# Substitutions in a minibinder against an Aureimonas helix-turn-helix protein

A phenylalanine, the only aromatic residue at the site, sits among leucines and arginines on the target, an HTH cro/C1-type domain-containing protein from Aureimonas. All structures and outcomes described here were computed, and none was measured.

Target sequence: MNGRAVLKPERLDHDLGQCLRRLRKARNIPLPMFAQRIGVSDADARSYEDGTCRIPARVLRRAAEILGVHVSDLFRADAVSDAEPPPTIH

Starting binder, 69 residues: SYEARQAFIAMLRQRLPEGKAAVKARGKGVERLEKMLEYVEPWLERAEELSNEELDFVGLILQVVKDAQ

Structure prediction before any mutation:
Amino acid sequence: MNGRAVLKPERLDHDLGQCLRRLRKARNIPLPMFAQRIGVSDADARSYEDGTCRIPARVLRRAAEILGVHVSDLFRADAVSDAEPPPTIH
Amino acid sequence: SYEARQAFIAMLRQRLPEGKAAVKARGKGVERLEKMLEYVEPWLERAEELSNEELDFVGLILQVVKDAQ
Repeated sequence: MNGRAVLKPERLDHDLGQCLRRLRKARNIPLPMFAQRIGVSDADARSYEDGTCRIPARVLRRAAEILGVHVSDLFRADAVSDAEPPPTIH
Repeated sequence: SYEARQAFIAMLRQRLPEGKAAVKARGKGVERLEKMLEYVEPWLERAEELSNEELDFVGLILQVVKDAQ
């Protein structure tokens, strides 16, 4: 039970997961390929995108690399934004 | 070394409330930063379980919030 450490998978986890899903789809990456590249099972990747599990730090870092975005972009309200994406992923 | 790692964790744990205070004081246009701080907080609560790579990532996130101030 993660009562104190994790504030329940709520708005934040849901919003982040939706952001990842939208960015992934915008880049035409199938979910199984994304899962492989971020180093998790298909089921875990689905859970992260659904917002039902808190994403580990290592996984979120890798997801940002694969999606070619800065970590701050993952918390934008319109994550599929075509406006001003980072020009590089350094 | 263990001592450098513990000092780094202590520094990260200090930056979290400082970032929260700065964001709260600013008050507007900060939803992204608030979400970033909220997401990092549980990771820092268990910082001793994180790899050095994960600690560096937490540091990156906190630096982004600081630079946005």

The binder approached with helices 2 and 3. Its Arg32, Lys35, Met36 and Tyr39 surrounded that phenylalanine, the target's Phe75, while its Phe57 lay against the target's Ala57, Leu60, Arg61 and Val71.

Each variant was built on the baseline, meaning the best design so far. Substituted residues always belong to the binder, and their contact partners to the target.

## I61T+V64T

In helix 3, Ile61 rested on the target's Val71, and Val64 grazed Ser72. Changing both to threonine appeared, in the prediction, to compromise binding severely, so the baseline stood. No reliable pose emerged. Adding hydroxyls may have spoiled a nonpolar surface, though neither substitution could be singled out.

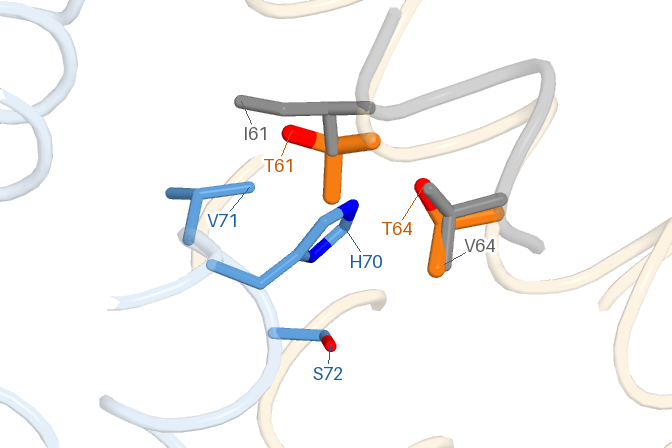
I61T+V64T near the target's His70, Val71 and Ser72, with old side chains gray, new ones orange and target residues blue. Only one of the repeated predictions is pictured each time, with dashes for its possible hydrogen bonds; some don't hold up in repeat predictions, and the text doesn't count them.

## P42L+D67E

Pro42 in helix 2 only brushed the target's Arg54, and Asp67 in helix 3 had no lasting partner. The prediction placed this variant above the baseline, and both substitutions were carried forward.

Leu42 settled against Arg54, while Glu67 made no consistent contact. Elsewhere, the binder's Tyr39 lost its hydrogen bond to the Ile55 backbone, and its Ile61 loosened from Val71. Leucine suits a helix and can cover an arginine's hydrocarbon stem, a plausible but unisolated source of the gain.

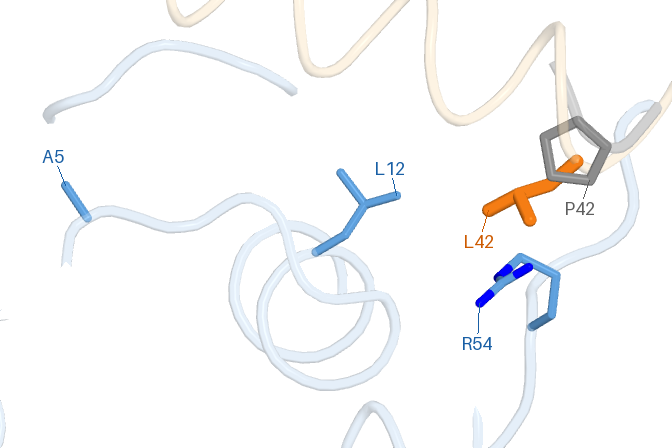
P42L beside the target's Ala5, Leu12 and Arg54.

## E53H+I61T

Glu53 in helix 3 held the target's Arg61 through packing, a salt bridge and a backbone hydrogen bond, while Ile61 now just grazed Val71. Predicted recognition of the target was far poorer in this variant, which was dropped.

His53 kept only the packing, and Thr61 remained marginal. The binder's Leu60 gained contact with Val71, but its Arg32 left Ser72 and its Val64 left His70. Losing the charge pair may have contributed.

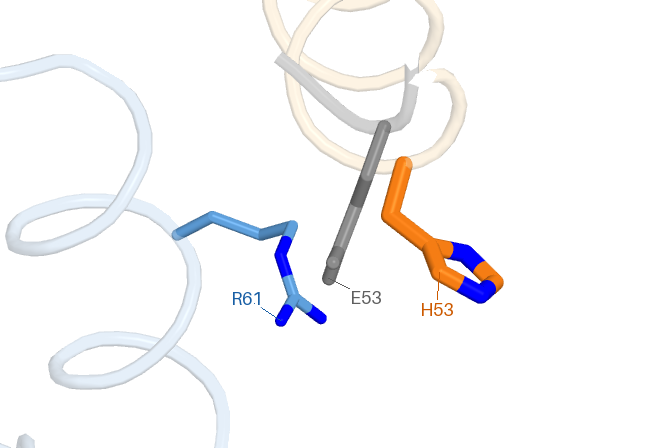
E53H beside the target's Arg61.

## E38D+E53L

Glu38 in helix 2 lay against the target's Leu7 and Leu12, and Glu53 again paired with Arg61. The computed verdict was a badly impaired binder, leaving the baseline unchanged. The shorter Asp38 reached only Leu12, and the uncharged Leu53 scarcely met Arg61. Either loss could have mattered.

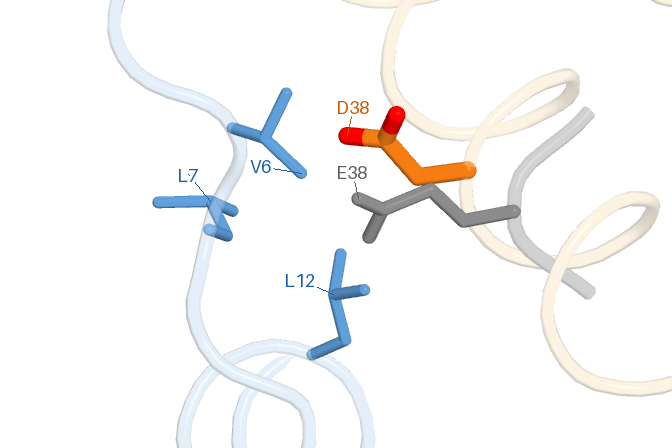
E38D with the target's Val6, Leu7 and Leu12.

## Y39I

Tyr39 in helix 2 touched the target's Leu12, Leu16, Arg54 and Phe75, and at this stage hydrogen-bonded to Asp13. With isoleucine here, predicted binding went up, and the variant became the baseline.

Ile39 kept Leu12, Arg54 and Phe75 but gave up Leu16 and the hydrogen bond. A compact nonpolar side chain may have fitted this oily patch more comfortably, with no hydroxyl to satisfy.

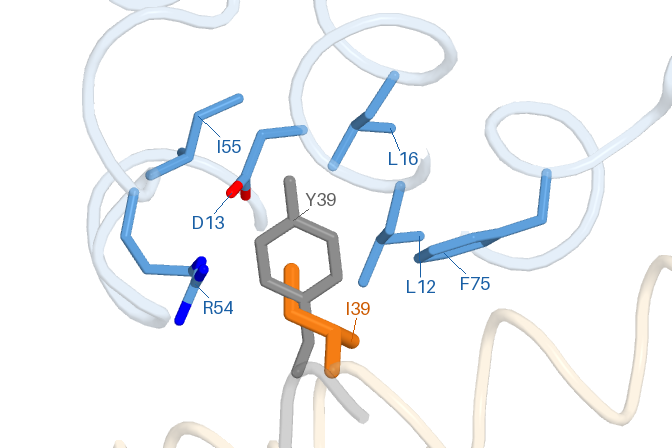
Y39I among the target's Leu12, Asp13, Leu16, Arg54, Ile55 and Phe75.

## R32Q+W43Y

In helix 2, Arg32 lay on the target's Ser72, Phe75 and Arg76. Trp43 hydrogen-bonded to the Ile55 backbone and covered Pro56, Ala57 and Leu60. Together the substitutions appeared to boost modelled binding, and both were kept.

Gln32 hydrogen-bonded to the Ser72 backbone and stayed on Phe75 and Arg76. Tyr43 preserved the backbone bond and covered Ile55, Pro56 and Ala57, while the binder's Ile39 left Arg54. Removing a positive charge beside Arg76 plausibly eased repulsion, but the two substitutions shared the credit.

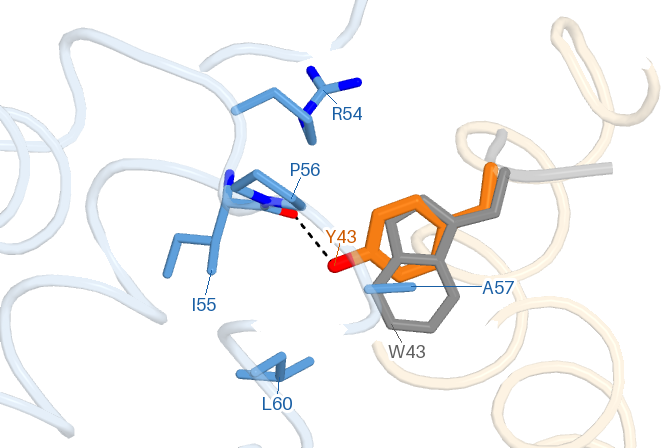
W43Y with the target's Arg54, Ile55, Pro56, Ala57 and Leu60.

## K35L

Lys35 in helix 2 lay across the target's Leu12 and Phe75 and formed a salt bridge with Asp15. The calculation put the leucine variant far below the baseline, and it was discarded.

The binder docked differently, with Leu35 finding no stable partner. Lysine probably did two jobs, its stem covering nonpolar residues and its tip pairing with the acid, and leucine could not do the second.

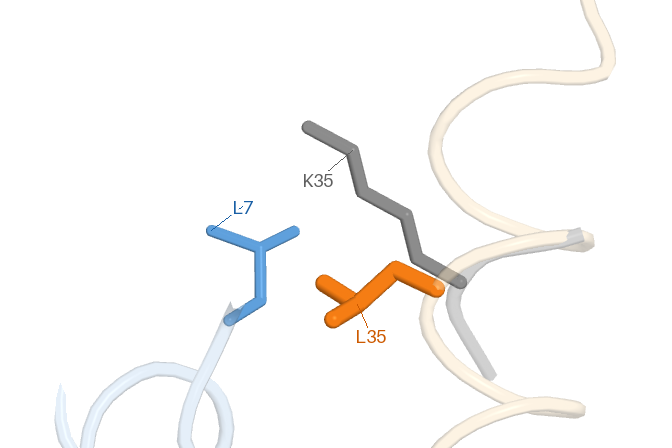
K35L in superimposed designs, with the target's Leu7.

## E54Q

Glu54 in helix 3 sat against the target's Ala57 and Arg58, hydrogen-bonding to the Arg58 backbone. With glutamine, predicted recognition was far poorer, and the baseline remained.

The model found no dependable pose. Glutamine is nearly the same shape, so the charge was probably important: a carboxylate is a strong acceptor for a backbone NH and suits the arginines nearby.

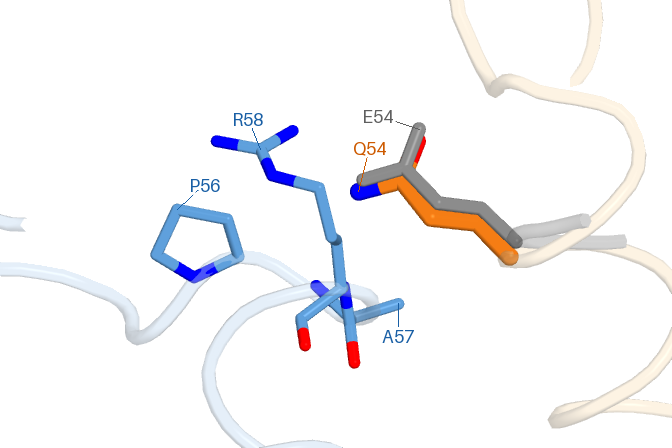
E54Q in superimposed designs, with the target's Pro56, Ala57 and Arg58.

## E38A

Glu38 by now rested only on the target's Leu12. The computed verdict for alanine was a roughly equivalent binder, so glutamate stayed.

Ala38 skimmed Leu7 and Leu12. The binder's Glu53, whose salt bridge to Arg61 had lapsed, regained it, while its Tyr43 stopped packing against Ile55. The long side chain at 38 seemed dispensable.

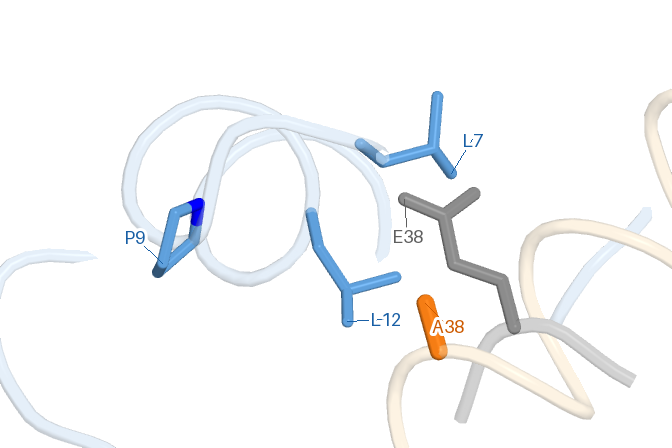
E38A near the target's Leu7, Pro9 and Leu12.

## Y43Q

Tyr43 covered the target's Ile55, Pro56 and Ala57 and bonded to the Ile55 backbone. With glutamine in its place, predicted binding fell sharply, and tyrosine was retained.

The pose shifted, putting Gln43 against Val6. The binder also lost Leu42's contact with Arg54, Glu54's bond to Arg58 and Ile61's contact with Val71. Glutamine can donate a hydrogen bond, but probably lacked the broad, rigid surface that tyrosine and tryptophan offered.

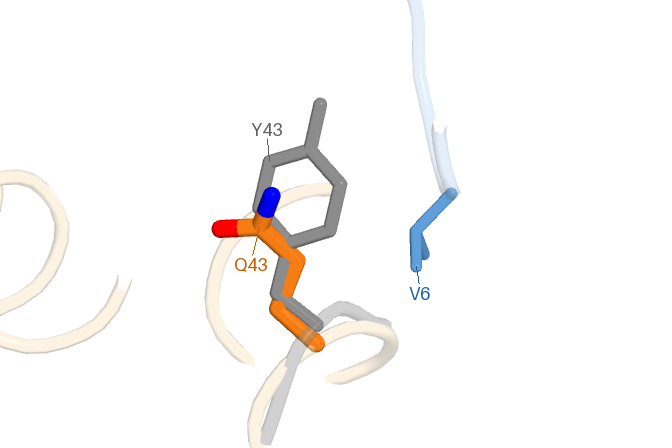
Y43Q in superimposed designs, with the target's Val6.

## E38Q

This substitution neutralized Glu38, the neighbor of the target's Leu12. It appeared to compromise predicted binding and was not adopted.

Gln38 touched Leu7 and Leu12 and hydrogen-bonded to the Leu7 backbone, while the binder's Glu53 packed and paired with Arg61. These added contacts did not explain the decline, and neither did charge alone, since alanine had been tolerated.

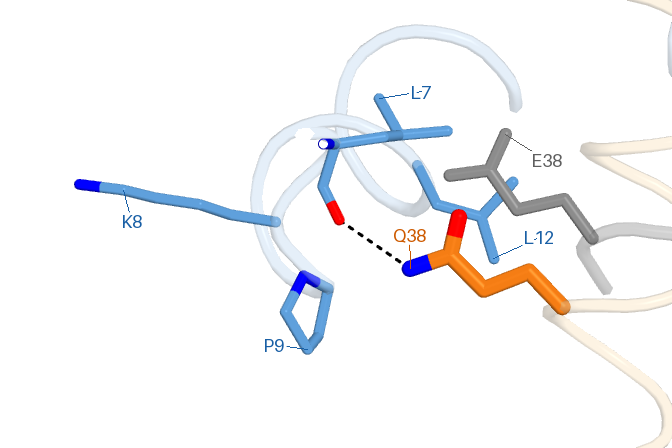
E38Q with the target's Leu7, Lys8, Pro9 and Leu12.

## M36N+I61T

Met36 in helix 2 lay on the target's Ser72 and Phe75, and Ile61 on Val71. The prediction placed this pair far below the baseline, which stood.

No trustworthy pose was found. Both substitutions put polar groups against largely nonpolar partners, a likely cost that could not be divided between them.

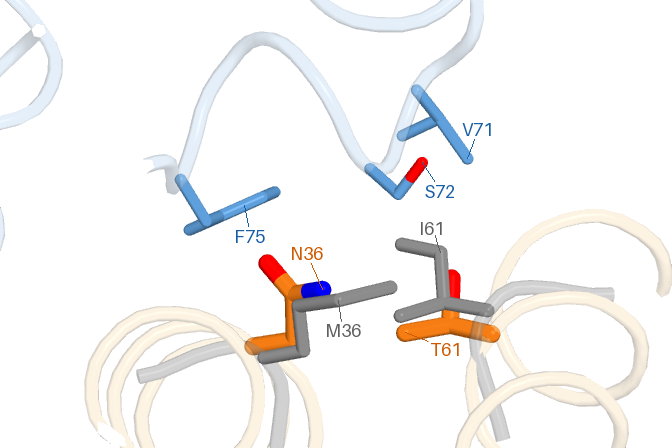
M36N+I61T in superimposed designs, with the target's Val71, Ser72 and Phe75.

## A22I+E38Q

Ala22 in helix 1 had no regular contact with the target, while Glu38 touched Leu12. Predicted recognition was about equal to that of the baseline, and neither substitution was kept.

Ile22 also stayed out of contact. Gln38 again touched Leu12 and bonded to the Leu7 backbone, and the binder's Val64 met His70. Ile22 may have offset the cost of Gln38 indirectly, but the contacts did not establish how.

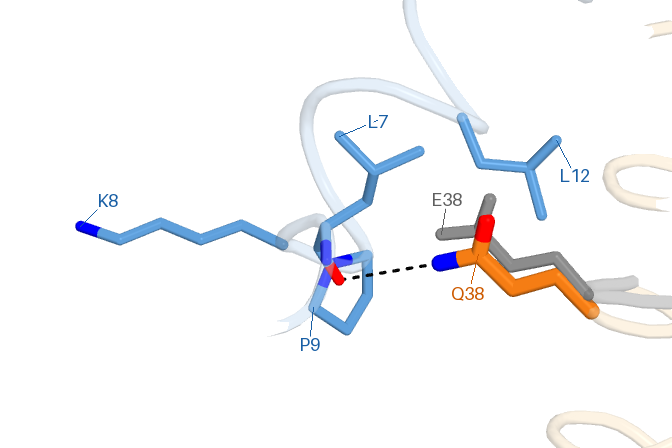
E38Q beside the target's Leu7, Lys8, Pro9 and Leu12.

## L42P

Leu42 lay against the target's Arg54, and this substitution restored the original proline. The computed verdict was a severely impaired binder, so leucine stayed.

The binder took another pose, with Pro42 just brushing Val6. Proline lacks both leucine's reach and the backbone NH that a helix uses. The starting design had accommodated it, but this isolated reversal supported leucine's part in the earlier gain.

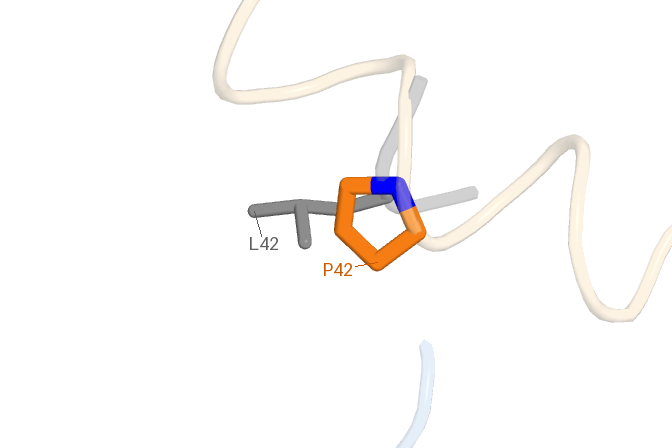
L42P in superimposed designs, with no target residue close enough to draw.

## K35H+E54K

Lys35 linked the target's Leu12, Phe75 and Asp15, while Glu54 engaged Ala57 and Arg58. With both replaced, predicted binding dropped steeply, and the variant was set aside.

In a different pose, His35 lay on Leu7 and Lys54 had no consistent partner. Histidine is short and mostly neutral, and lysine would bring positive charge toward Arg58, so either could have dislodged the binder.

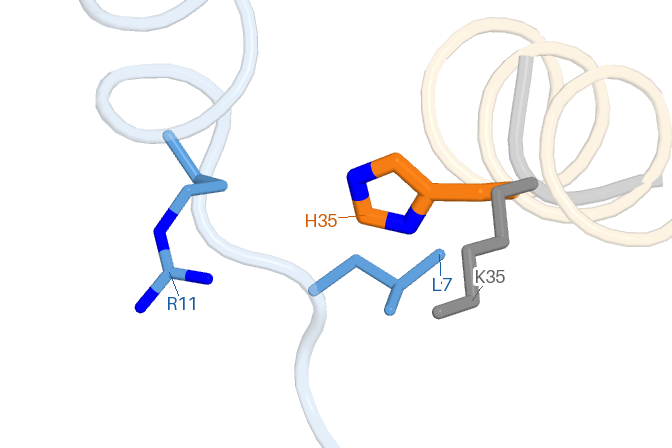
K35H in superimposed designs, with the target's Leu7 and Arg11.

## E38D+E54I

Glu38 touched the target's Leu12, and Glu54 met Ala57 and the Arg58 backbone. Replacing both appeared to weaken modelled binding greatly, and the baseline held.

No convincing pose formed. Isoleucine's side chain cannot accept a hydrogen bond, which fitted the E54Q result, although Asp38 may also have contributed.

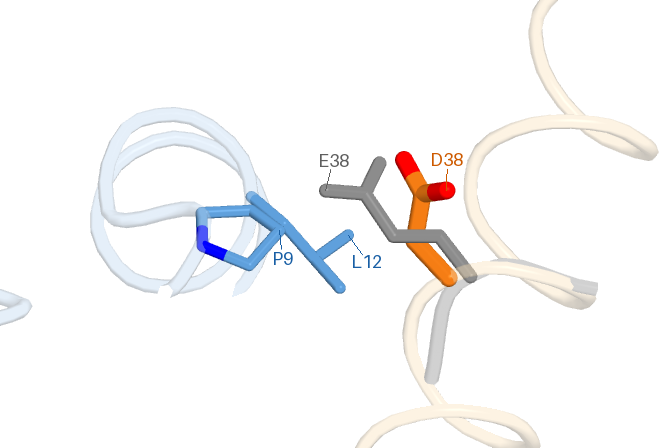
E38D in superimposed designs, with the target's Pro9 and Leu12.

## E38Q+Y43Q

Glu38 rested on the target's Leu12, and Tyr43 on the stretch from Ile55 to Ala57. The calculation placed the double glutamine variant far below the baseline, and it was dropped.

Gln38 kept Leu12, but Gln43 only skimmed Ile55 and Ala57, without the backbone bond. The binder's Leu42 left Arg54, though its Glu53 paired with Arg61. Given the large cost of Y43Q alone, losing the ring was probably the main cause.

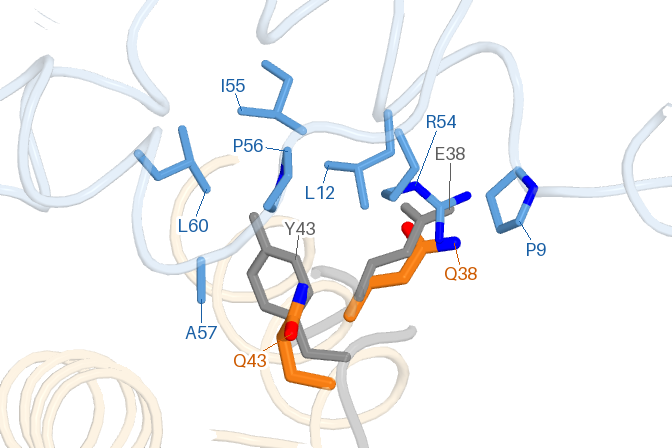
E38Q+Y43Q with the target's Pro9, Leu12, Arg54, Ile55, Pro56, Ala57 and Leu60.

## Q32L+M36L

Gln32 bonded to the target's Ser72 backbone and touched Phe75 and Arg76, while Met36 covered Ser72 and Phe75. Predicted recognition was far poorer with two leucines, and neither was adopted.

The binder repositioned, with Leu32 on Arg76 and Leu36 on Leu12 and Phe75. Both had left Ser72, suggesting that the hydrogen bond, methionine's flexibility or both had helped set the pose.

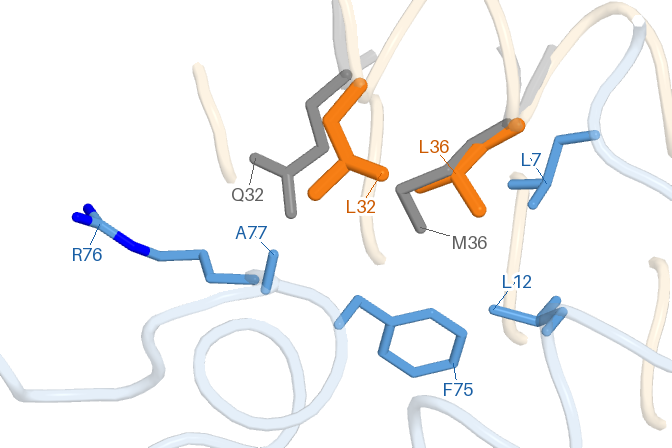
Q32L+M36L in superimposed designs, with the target's Leu7, Leu12, Phe75, Arg76 and Ala77.

## E31Q+E54D

Glu31 in helix 2 grazed the target's Ala77, and Glu54 held Ala57 and Arg58. The computed verdict was a greatly impaired binder, and the baseline stayed.

Gln31 had no lasting contact. Asp54 kept its packing and gained a salt bridge with Arg61, but lost the Arg58 backbone bond. Glutamate's length may therefore have mattered as well as its charge, though E31Q was not tested separately.

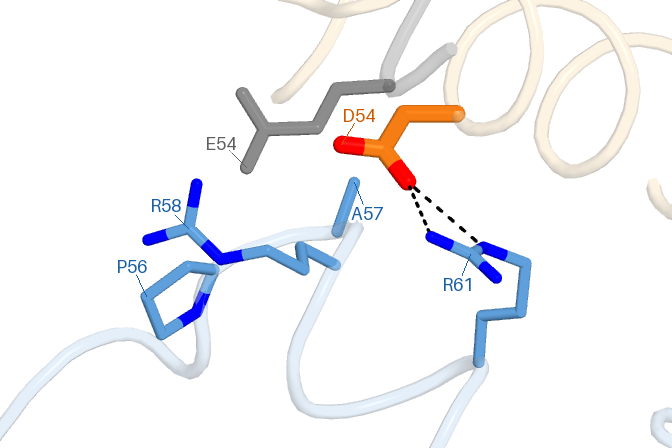
E54D with the target's Pro56, Ala57, Arg58 and Arg61.

## The final design

The best design carried R32Q+Y39I+P42L+W43Y+D67E. It was predicted to bind far better than the start, with a confidently modelled interface.

Final sequence: SYEARQAFIAMLRQRLPEGKAAVKARGKGVEQLEKMLEIVELYLERAEELSNEELDFVGLILQVVKEAQ

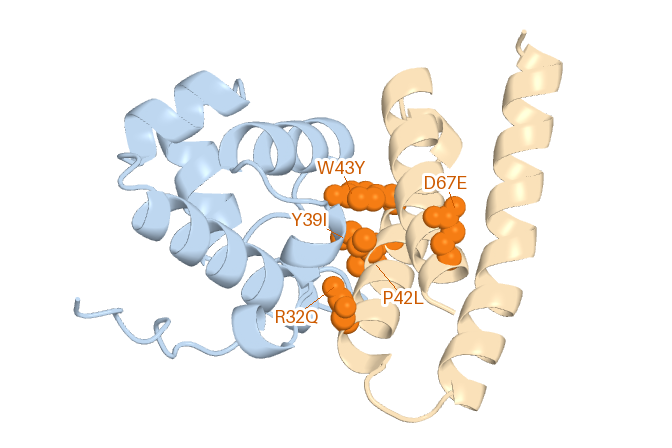
The final complex, with the target pale blue, the binder pale orange and side chains that differ from the start as orange spheres.

## What this target wants from a binder

Around the target's Leu12 and Phe75, the predictions favored nonpolar cover from a compact Ile39 and a flexible Met36, with Lys35 reaching on to Asp15. Beside the target's Arg76 they favored a neutral hydrogen-bonding Gln32, though its benefit was never isolated.

Along the target's Arg54 to Arg58, they favored a helix-friendly Leu42, an aromatic hydrogen-bond donor at binder position 43, and Glu54 bonded to the backbone. The binder's Phe57, never varied, and Ile61 completed the nonpolar contact at the target's Val71. Binder position 38 tolerated alanine, and restoring Glu53's salt bridge brought no evident gain.

The predictions argued most directly against leucine at binder position 35, proline at 42, and glutamine at 43 or 54. Polar residues at 36, 61 and 64, leucines at 32 and 36, and other replacements at 35, 53 and 54 also fared badly, but only in pairs. Overall, the predictions favored well-fitted nonpolar surfaces and a few precisely placed polar groups over simply adding contacts.